# Tuning a nanobody against a DjlA-like domain

The target is a *Hyalangium* protein annotated as containing a co-chaperone DjlA N-terminal domain; the sequence used may be just one domain of it.

Target: MTDSPGLESRFYIEVLKLLLQVITSDDQIAPEELTHFSTVARRWNVPASEADVLMERLKQGQPLPAPDMGLLRSRPQDVMEAARTLVGVDQRIDAEELNMLVQIRELLGI

Starting nanobody: QVQLVEYGGGSVQAGGYLRLSCVASGSTVSDYRVGWYRQAPGKERELVASIRKSGKLFYADSVKGRFTISRDNAKNTVYLQMNSLKPEDTAVYYCAAKEGLFSLNKYWGQGTQVTVSS

The two are predicted to dock like this:
């Protein structure tokens, strides 16, 4: 039986596209960030094939596919919760990381 | 392997200025995101300013307009110019280097004391 992403998995695929695009807009992604982001994607039940495509594009410096902003803006608080999970690598969020969360809120219109 | 050494700490009166230097060796400083952190007694270490590989800058709200971070690639050095110093700026200042915004700092300097008297 061929497995397709459920509605929740598809939402988190689009979340990953947005967050990774914002996070890497000015800098190349670090290897430990790739490992962390893959772990979080797995916890969100994003299929490994989808997550691996995104991570490989980041490793190679290639642009990510555009996120579905209509979907993301329909659930803005869930996007923000996901963003806090993705960026909380060292148990504390410093001022630069917090500024990134503000940017994401602005993109969502909230 | 990168080594970072801070210079330029000292004691000044409120309203004064200091310039800190973070001299890197063992690698090119522009290959990293470099940040200045400070830790006052009994407080957690906090980011003050950072400079990205691209040269883009970030400042914490508490120092914006007073502190300036810069990089001189020819000297492999990152600076923190601290103007209009206040007693609450008293802390040990560290430079640190990391590969990405959400990665752990890989290299830390030993720190330099800054003391601002009222």
């Amino acid at each position: 039986m061929t497995d397709s992403p459920g509605l929740e998995s598809r939402f988190y695929i689009e979340v990953l596209k947005l967050l990774l695009q914002v996070i890497t807009s000015d800098d190349q992604i670090a290897p430990e960030e790739l490992t962390h982001f893959s772990t979080v994607a797995r916890r969100w039940n994003v299929p490994a094939s989808e997550a691996d495509v995104l991570m490989e594009r980041l490793k190679q410096g290639q642009p990510l596919p555009a996120p579905d902003m209509g979907l993301l803006r329909s659930r803005p608080q869930d996007v923000m919760e996901a963003a806090r999970t993705l960026v909380g690598v060292d148990q504390r969020i410093d001022a630069e990381e917090l500024n990134m969360l503000v940017q994401i809120r602005e993109l969502l219109g909230i | 392997q990168v080594q970072l050494v801070e210079y330029g700490g000292g004691s000044v009166q409120a309203g004064g200025y200091l310039r800190l230097s973070c001299v890197a060796s063992g690698s090119t400083v522009s290959d990293y995101r470099v940040g200045w952190y400070r830790q006052a007694p009994g407080k957690e270490r906090e980011l003050v300013a950072s400079i990205r590989k691209s040269g883009k800058l970030f400042y914490a709200d508490s120092v914006k307009g007073r502190f300036t971070i810069s990089r001189d690639n020819a000297k492999n050095t990152v600076y923190l110019q601290m103007n209009s110093l206040k007693p609450e700026d008293t802390a040990v200042y560290y430079c640190a280097a990391k590969e990405g915004l959400f990665s752990l700092n890989k290299y830390w300097g030993q720190g330099t004391q800054v003391t601002v008297s009222s």

The target's site spans helices and loops, mixing acidic residues (Asp26, Asp27, Glu32, Glu33, Asp94, Glu96) with hydrophobic ones (Ile23, Phe37, Val87, Met100). Every structure and binding outcome here is a computer prediction, not a measurement.

Each variant makes swaps in the incumbent, the best nanobody so far. Numbering runs sequentially along each chain rather than following an antibody scheme.

## 1. p.Lys53Glu, p.Leu101Trp, p.Leu104Ser

In the binder's CDR2, Lys53 grazes target Asp27 and Gln28. In CDR3, Leu101 packs against target Glu96, Glu97 and Met100, and Leu104 against target Asp90.

Scoring the trio suggests essentially unchanged binding, so the incumbent stays. Trp101 also reaches target Ile23 and Ser104 hydrogen-bonds to target Asp90, but Glu53 sits near the like-charged target Asp27. Gains and costs may cancel.

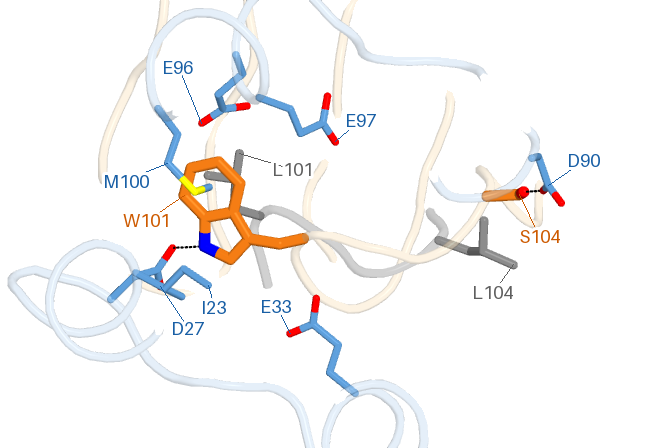
p.Leu101Trp and p.Leu104Ser near target Ile23, Asp90 and Met100, with old side chains gray, new ones orange and target residues blue. The close-ups each come from a single predicted structure, whose polar contacts are dashed; the text goes by what most predictions agree on, which may be fewer bonds.

## 2. p.Phe102Pro

CDR3's Phe102 rests on target Ile23, Val87, Glu97 and Met100, and makes a backbone hydrogen bond with target Glu33.

Swapped into the incumbent, proline impairs predicted binding and is dropped. No reliable pose emerges. Proline has neither the aromatic ring nor a backbone NH, and either loss could matter.

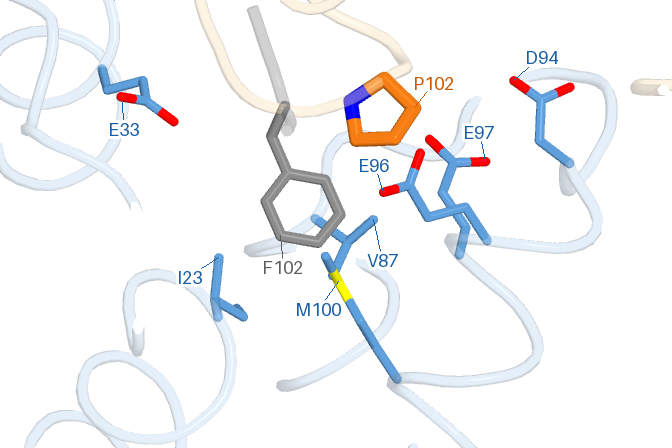
p.Phe102Pro beside target Ile23, Glu33, Val87 and Met100.

## 3. p.Arg33Thr, p.Arg52Leu

CDR1's Arg33 forms salt bridges with target Asp27 and Glu96, and CDR2's Arg52 with target Asp26 and Glu96.

The pair leaves the nanobody a much weaker predicted binder and is discarded. The pose is uncertain, but removing both positive charges plausibly leaves these acids without partners.

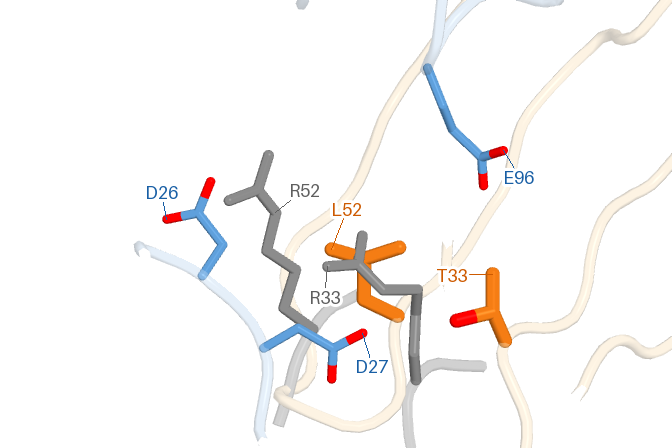
p.Arg33Thr and p.Arg52Leu with target Asp26, Asp27 and Glu96.

## 4. p.Leu101Phe

Binder Leu101 lies against target Glu96, Glu97 and Met100, its backbone hydrogen-bonded to target Glu33.

Grafting p.Leu101Phe onto the incumbent improves its modelled grip, and the swap carries forward. Phe101 keeps the same partners, while binder Ser54 gains a backbone hydrogen bond with target Asp27 and binder Phe102 reaches target Leu86. The larger ring may subtly reseat the loops.

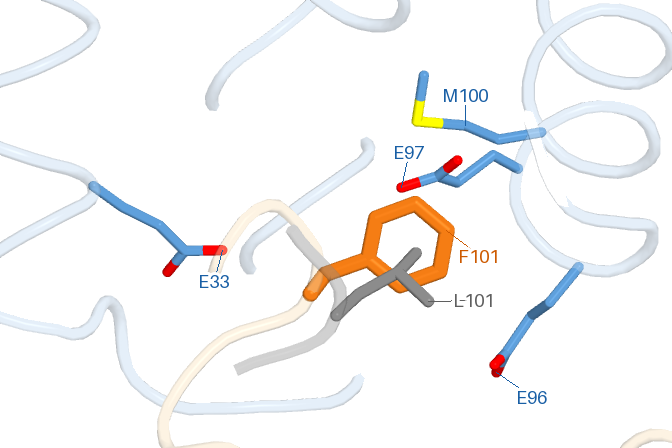
p.Leu101Phe against target Glu33, Glu96, Glu97 and Met100.

## 5. p.Arg33Tyr, p.Lys53Arg, p.Lys106Ala

Binder Arg33 now pairs with target Asp94 and Glu96, and Lys53 hydrogen-bonds with target Asp27 and Gln28. CDR3's Lys106 has no lasting contact.

The computed verdict is a gain, and all three swaps stay. Tyr33 both hydrogen-bonds to and packs against target Glu96, Arg53 only brushes the target, and Ala106 remains clear. Tyrosine's mix of ring and hydroxyl may suit this spot, though no swap is isolated.

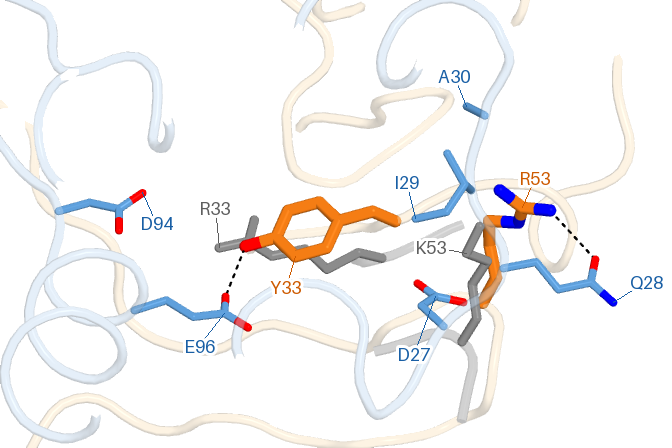
p.Arg33Tyr and p.Lys53Arg near target Asp27, Gln28, Asp94 and Glu96.

## 6. p.Phe101Leu, p.Leu104Pro

Binder Phe101 covers target Glu96, Glu97 and Met100, while Leu104 makes a backbone hydrogen bond with target Glu32.

Scoring the pair suggests better binding, making this the incumbent. Leu101 retains target Glu96 and Met100, and Pro104 nestles against target Glu32 and Val89. Binder Ser103 and Asn105 also gain contacts with that glutamate. Proline may stiffen CDR3 in a useful shape, but its effect cannot be separated from the return to leucine.

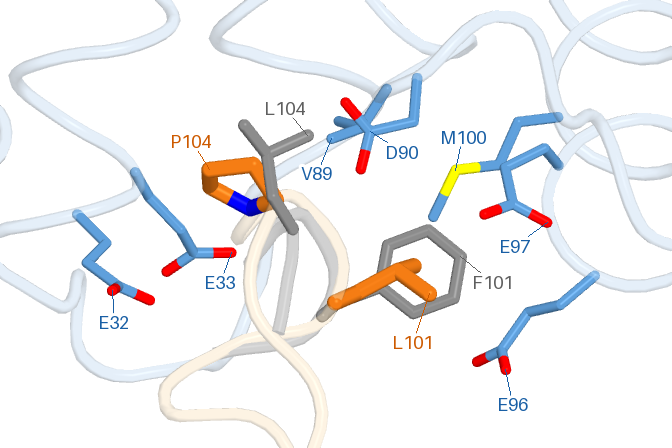
p.Phe101Leu and p.Leu104Pro near target Glu32, Val89, Glu96 and Met100.

## 7. p.Glu99Gln, p.Leu101Arg, p.Phe102Ile

In CDR3, Glu99 touches the like-charged target Glu32, and Leu101 contacts target Glu96 and Met100. Phe102 spreads across target Ile23, Glu33, Phe37, Val87, Val89 and Met100.

Swapped in together, these sharply impair predicted binding and are rejected. Gln99 removes the repulsion and Arg101 forms a salt bridge with target Glu96, but Ile102 no longer packs against target Ile23, Val89 or Met100. Better charge pairing may not repay the lost hydrophobic contact.

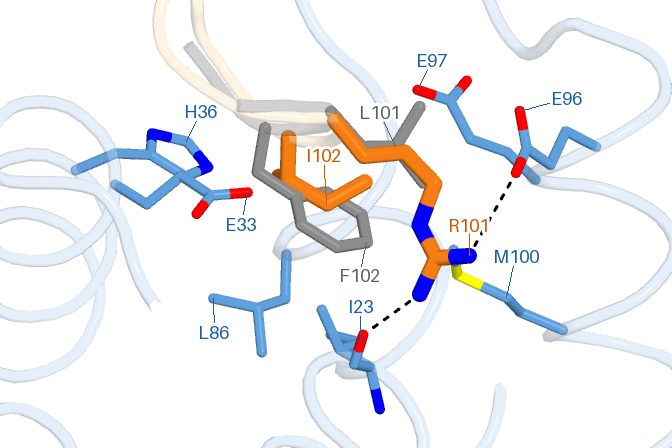
p.Leu101Arg and p.Phe102Ile near target Ile23, Glu96 and Met100.

## 8. p.Arg53Ser, p.Phe58Leu, p.Gly100Phe

In CDR2, Arg53 hydrogen-bonds to the backbone of target Gln28, and Phe58 lies on target Ala95, Glu96 and Asn99. CDR3's Gly100 skims target Ala30 and Glu33.

The trio leaves a far weaker predicted binder, so the incumbent stands. With no trustworthy pose, a lost ring at 58 and crowding at 100 are only suspects.

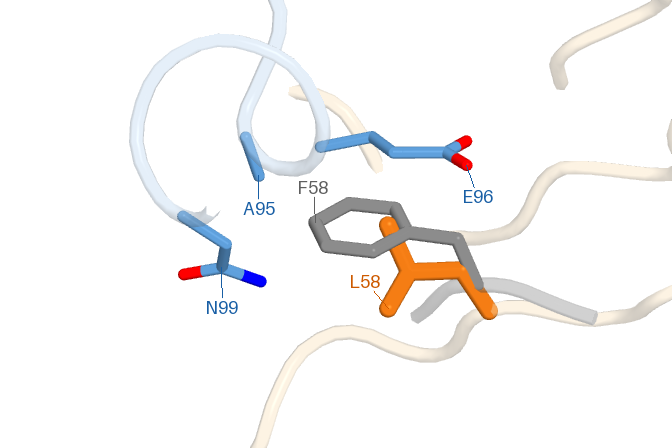
p.Phe58Leu facing target Ala95, Glu96 and Asn99.

## 9. p.Tyr33Phe, p.Ser50Val, p.Ser103Asp

Binder Tyr33 and CDR2's Ser50 hydrogen-bond to target Glu96, as CDR3's Ser103 does to target Glu32.

Grafting these on greatly loosens the modelled grip, and none is kept. The pose is unresolved, but each swap removes a hydroxyl that could serve a target carboxylate, and Asp103 probably adds repulsion.

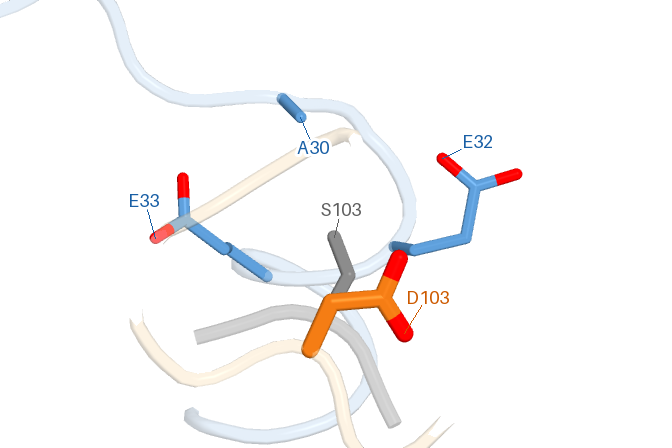
p.Ser103Asp near target Ala30, Glu32 and Glu33.

## 10. p.Val34Ile

CDR1's Val34 makes no persistent contact with the target.

The computed verdict is roughly neutral, and valine stays. Ile34 is equally detached, so its extra carbon probably changes little at the interface.

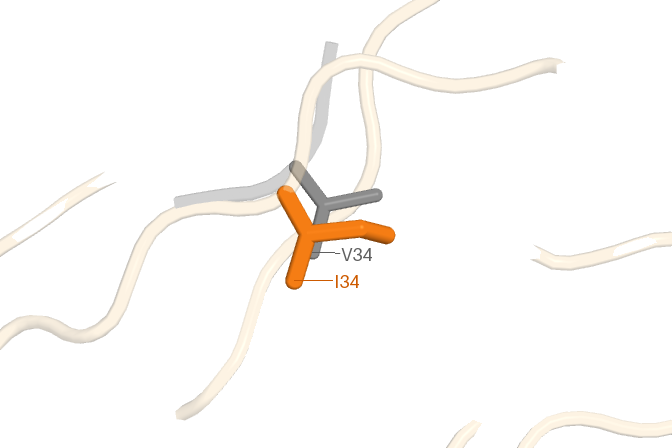
p.Val34Ile, with no target residue near enough to draw.

## 11. p.Arg53Ser, p.Gly100Asn, p.Phe102Asn

Binder Arg53 holds target Gln28, Gly100 grazes target Ala30 and Glu33, and Phe102 covers the hydrophobic patch around target Val87.

Scoring this set suggests much poorer binding, and it is set aside. No dependable pose results. Small, polar asparagine seems ill suited to that patch, although the other swaps may contribute.

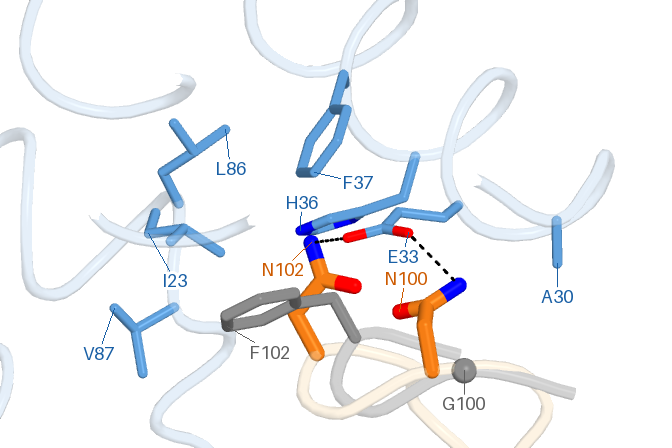
p.Gly100Asn and p.Phe102Asn near target Ile23, Ala30, Phe37 and Val87.

## 12. p.Tyr33Ala, p.Phe58Met

Binder Tyr33 and Phe58 both press on target Glu96, with Phe58 extending to target Ala95 and Asn99.

Swapped into the incumbent, the pair severely impairs predicted binding and is dropped. The model cannot place it confidently. Both rings are gone, and flexible methionine may be a poor substitute for a flat surface.

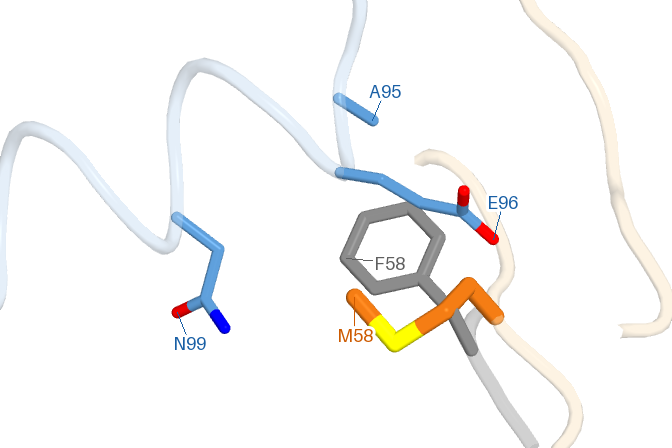
p.Phe58Met beside target Ala95, Glu96 and Asn99.

## 13. p.Arg52Asp, p.Ser54Pro, p.Phe102Leu

Binder Arg52 forms salt bridges with target Asp27 and Glu96, and nearby Ser54 brushes target Asp26 and Asp27. Phe102 occupies the target's hydrophobic patch.

These swaps leave a far weaker predicted binder and go no further. The pose is unclear, but Asp52 would face acids, Pro54 could distort CDR2, and Leu102 offers less surface.

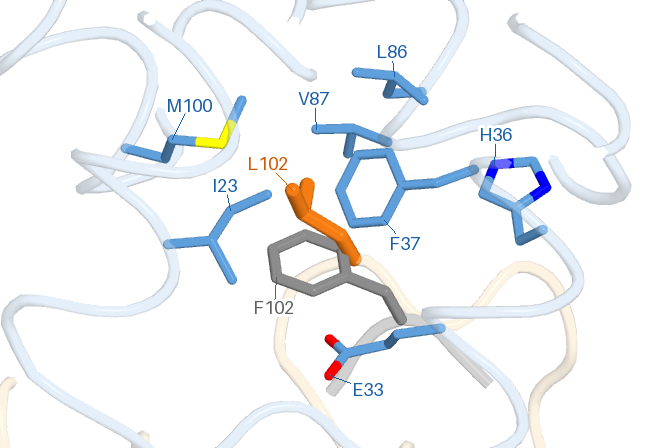
p.Phe102Leu among target Ile23, Phe37, Val87 and Met100.

## 14. p.Ser50Thr, p.Arg52Glu, p.Leu101Gly

Binder Ser50, Arg52 and Leu101 converge on target Glu96, through a hydrogen bond, a salt bridge and packing respectively.

Grafting the trio on drastically loosens the modelled grip, so the incumbent remains. There is no convincing pose. Charge reversal at 52 and the missing side chain at 101 are both plausible causes.

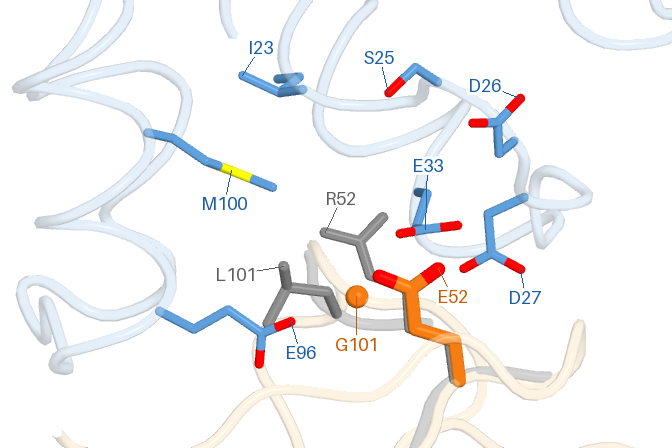
p.Arg52Glu and p.Leu101Gly overlaid on the incumbent's pose, near target Asp27, Glu96 and Met100.

## 15. p.Arg52Ile, p.Leu101Phe, p.Phe102Glu

Binder Arg52 pairs with target Asp27 and Glu96, while Leu101 and Phe102 share target Glu33 and Met100.

The computed verdict is a heavy loss, without a reliable pose, and nothing carries forward. Phe101 served well earlier, so suspicion falls on the missing arginine and on placing a charge against hydrophobic residues.

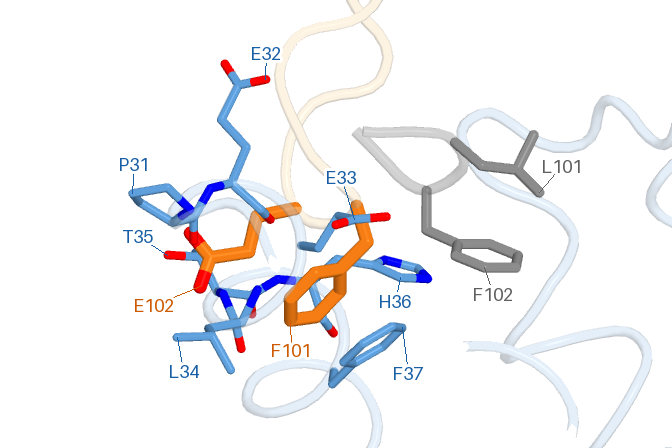
p.Leu101Phe and p.Phe102Glu overlaid on the incumbent's pose, near target Glu33, His36 and Phe37.

## 16. p.Phe58Gly

The ring of binder Phe58 lies across target Ala95, Glu96 and Asn99.

Scoring p.Phe58Gly suggests far poorer binding, and phenylalanine stays. Gly58 scarcely reaches target Glu96, and binder Leu101 loses target Met100, though binder Ser54 gains a hydrogen bond to target Asp27. This lone swap implies that the ring helps seat the wider interface.

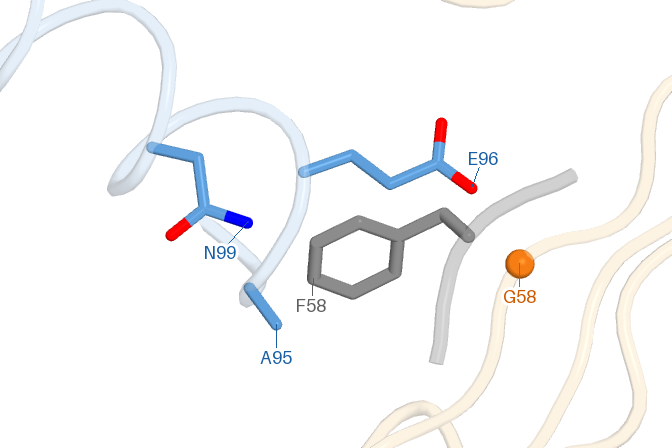
p.Phe58Gly opposite target Ala95, Glu96 and Asn99.

## 17. p.Phe58Arg, p.Gly100Ala, p.Asn105Trp

Binder Phe58 sits on the target helix bearing Glu96, Gly100 skirts target Ala30 and Glu33, and CDR3's Asn105 hydrogen-bonds to target Glu32.

Swapped in, the three badly impair predicted binding and are discarded. No firm pose emerges. Arginine may not replace the ring's packing even beside an acid, and the CDR3 swaps add bulk.

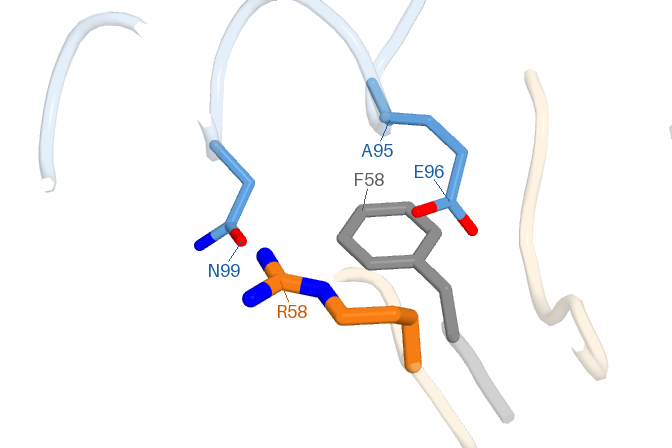
p.Phe58Arg near target Ala95, Glu96 and Asn99.

## What this target wants

The best design is variant 6, carrying p.Arg33Tyr, p.Lys53Arg, p.Leu104Pro and p.Lys106Ala. Its predicted binding is far better than the starting nanobody's, with moderate confidence in the interface.

Final sequence: QVQLVEYGGGSVQAGGYLRLSCVASGSTVSDYYVGWYRQAPGKERELVASIRRSGKLFYADSVKGRFTISRDNAKNTVYLQMNSLKPEDTAVYYCAAKEGLFSPNAYWGQGTQVTVSS

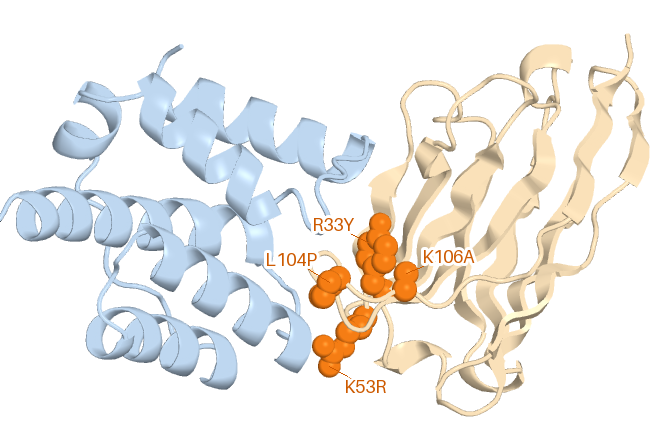
The final complex, with the target pale blue, the binder pale orange and side chains that differ from the start as orange spheres.

The predictions favor aromatic anchors: binder Phe102 on the patch around target Ile23, Phe37, Val87 and Met100, and binder Phe58 across target Ala95, Glu96 and Asn99. Single swaps support both. Binder position 101 suits a hydrophobic side chain, leucine or phenylalanine.

They also favor positive charge and hydrogen-bond donors facing the acids, although this evidence comes from combined swaps. Binder Arg52 bridges target Asp27 and Glu96, with binder Tyr33 and Ser50 also serving that glutamate. Binder Ser103 and Asn105 engage target Glu32, with binder Pro104 packed alongside.

The changes to avoid, by these predictions, are replacing either anchor ring, removing or reversing the charge at binder position 52 and, more tentatively, stripping those hydroxyls or enlarging binder Gly100.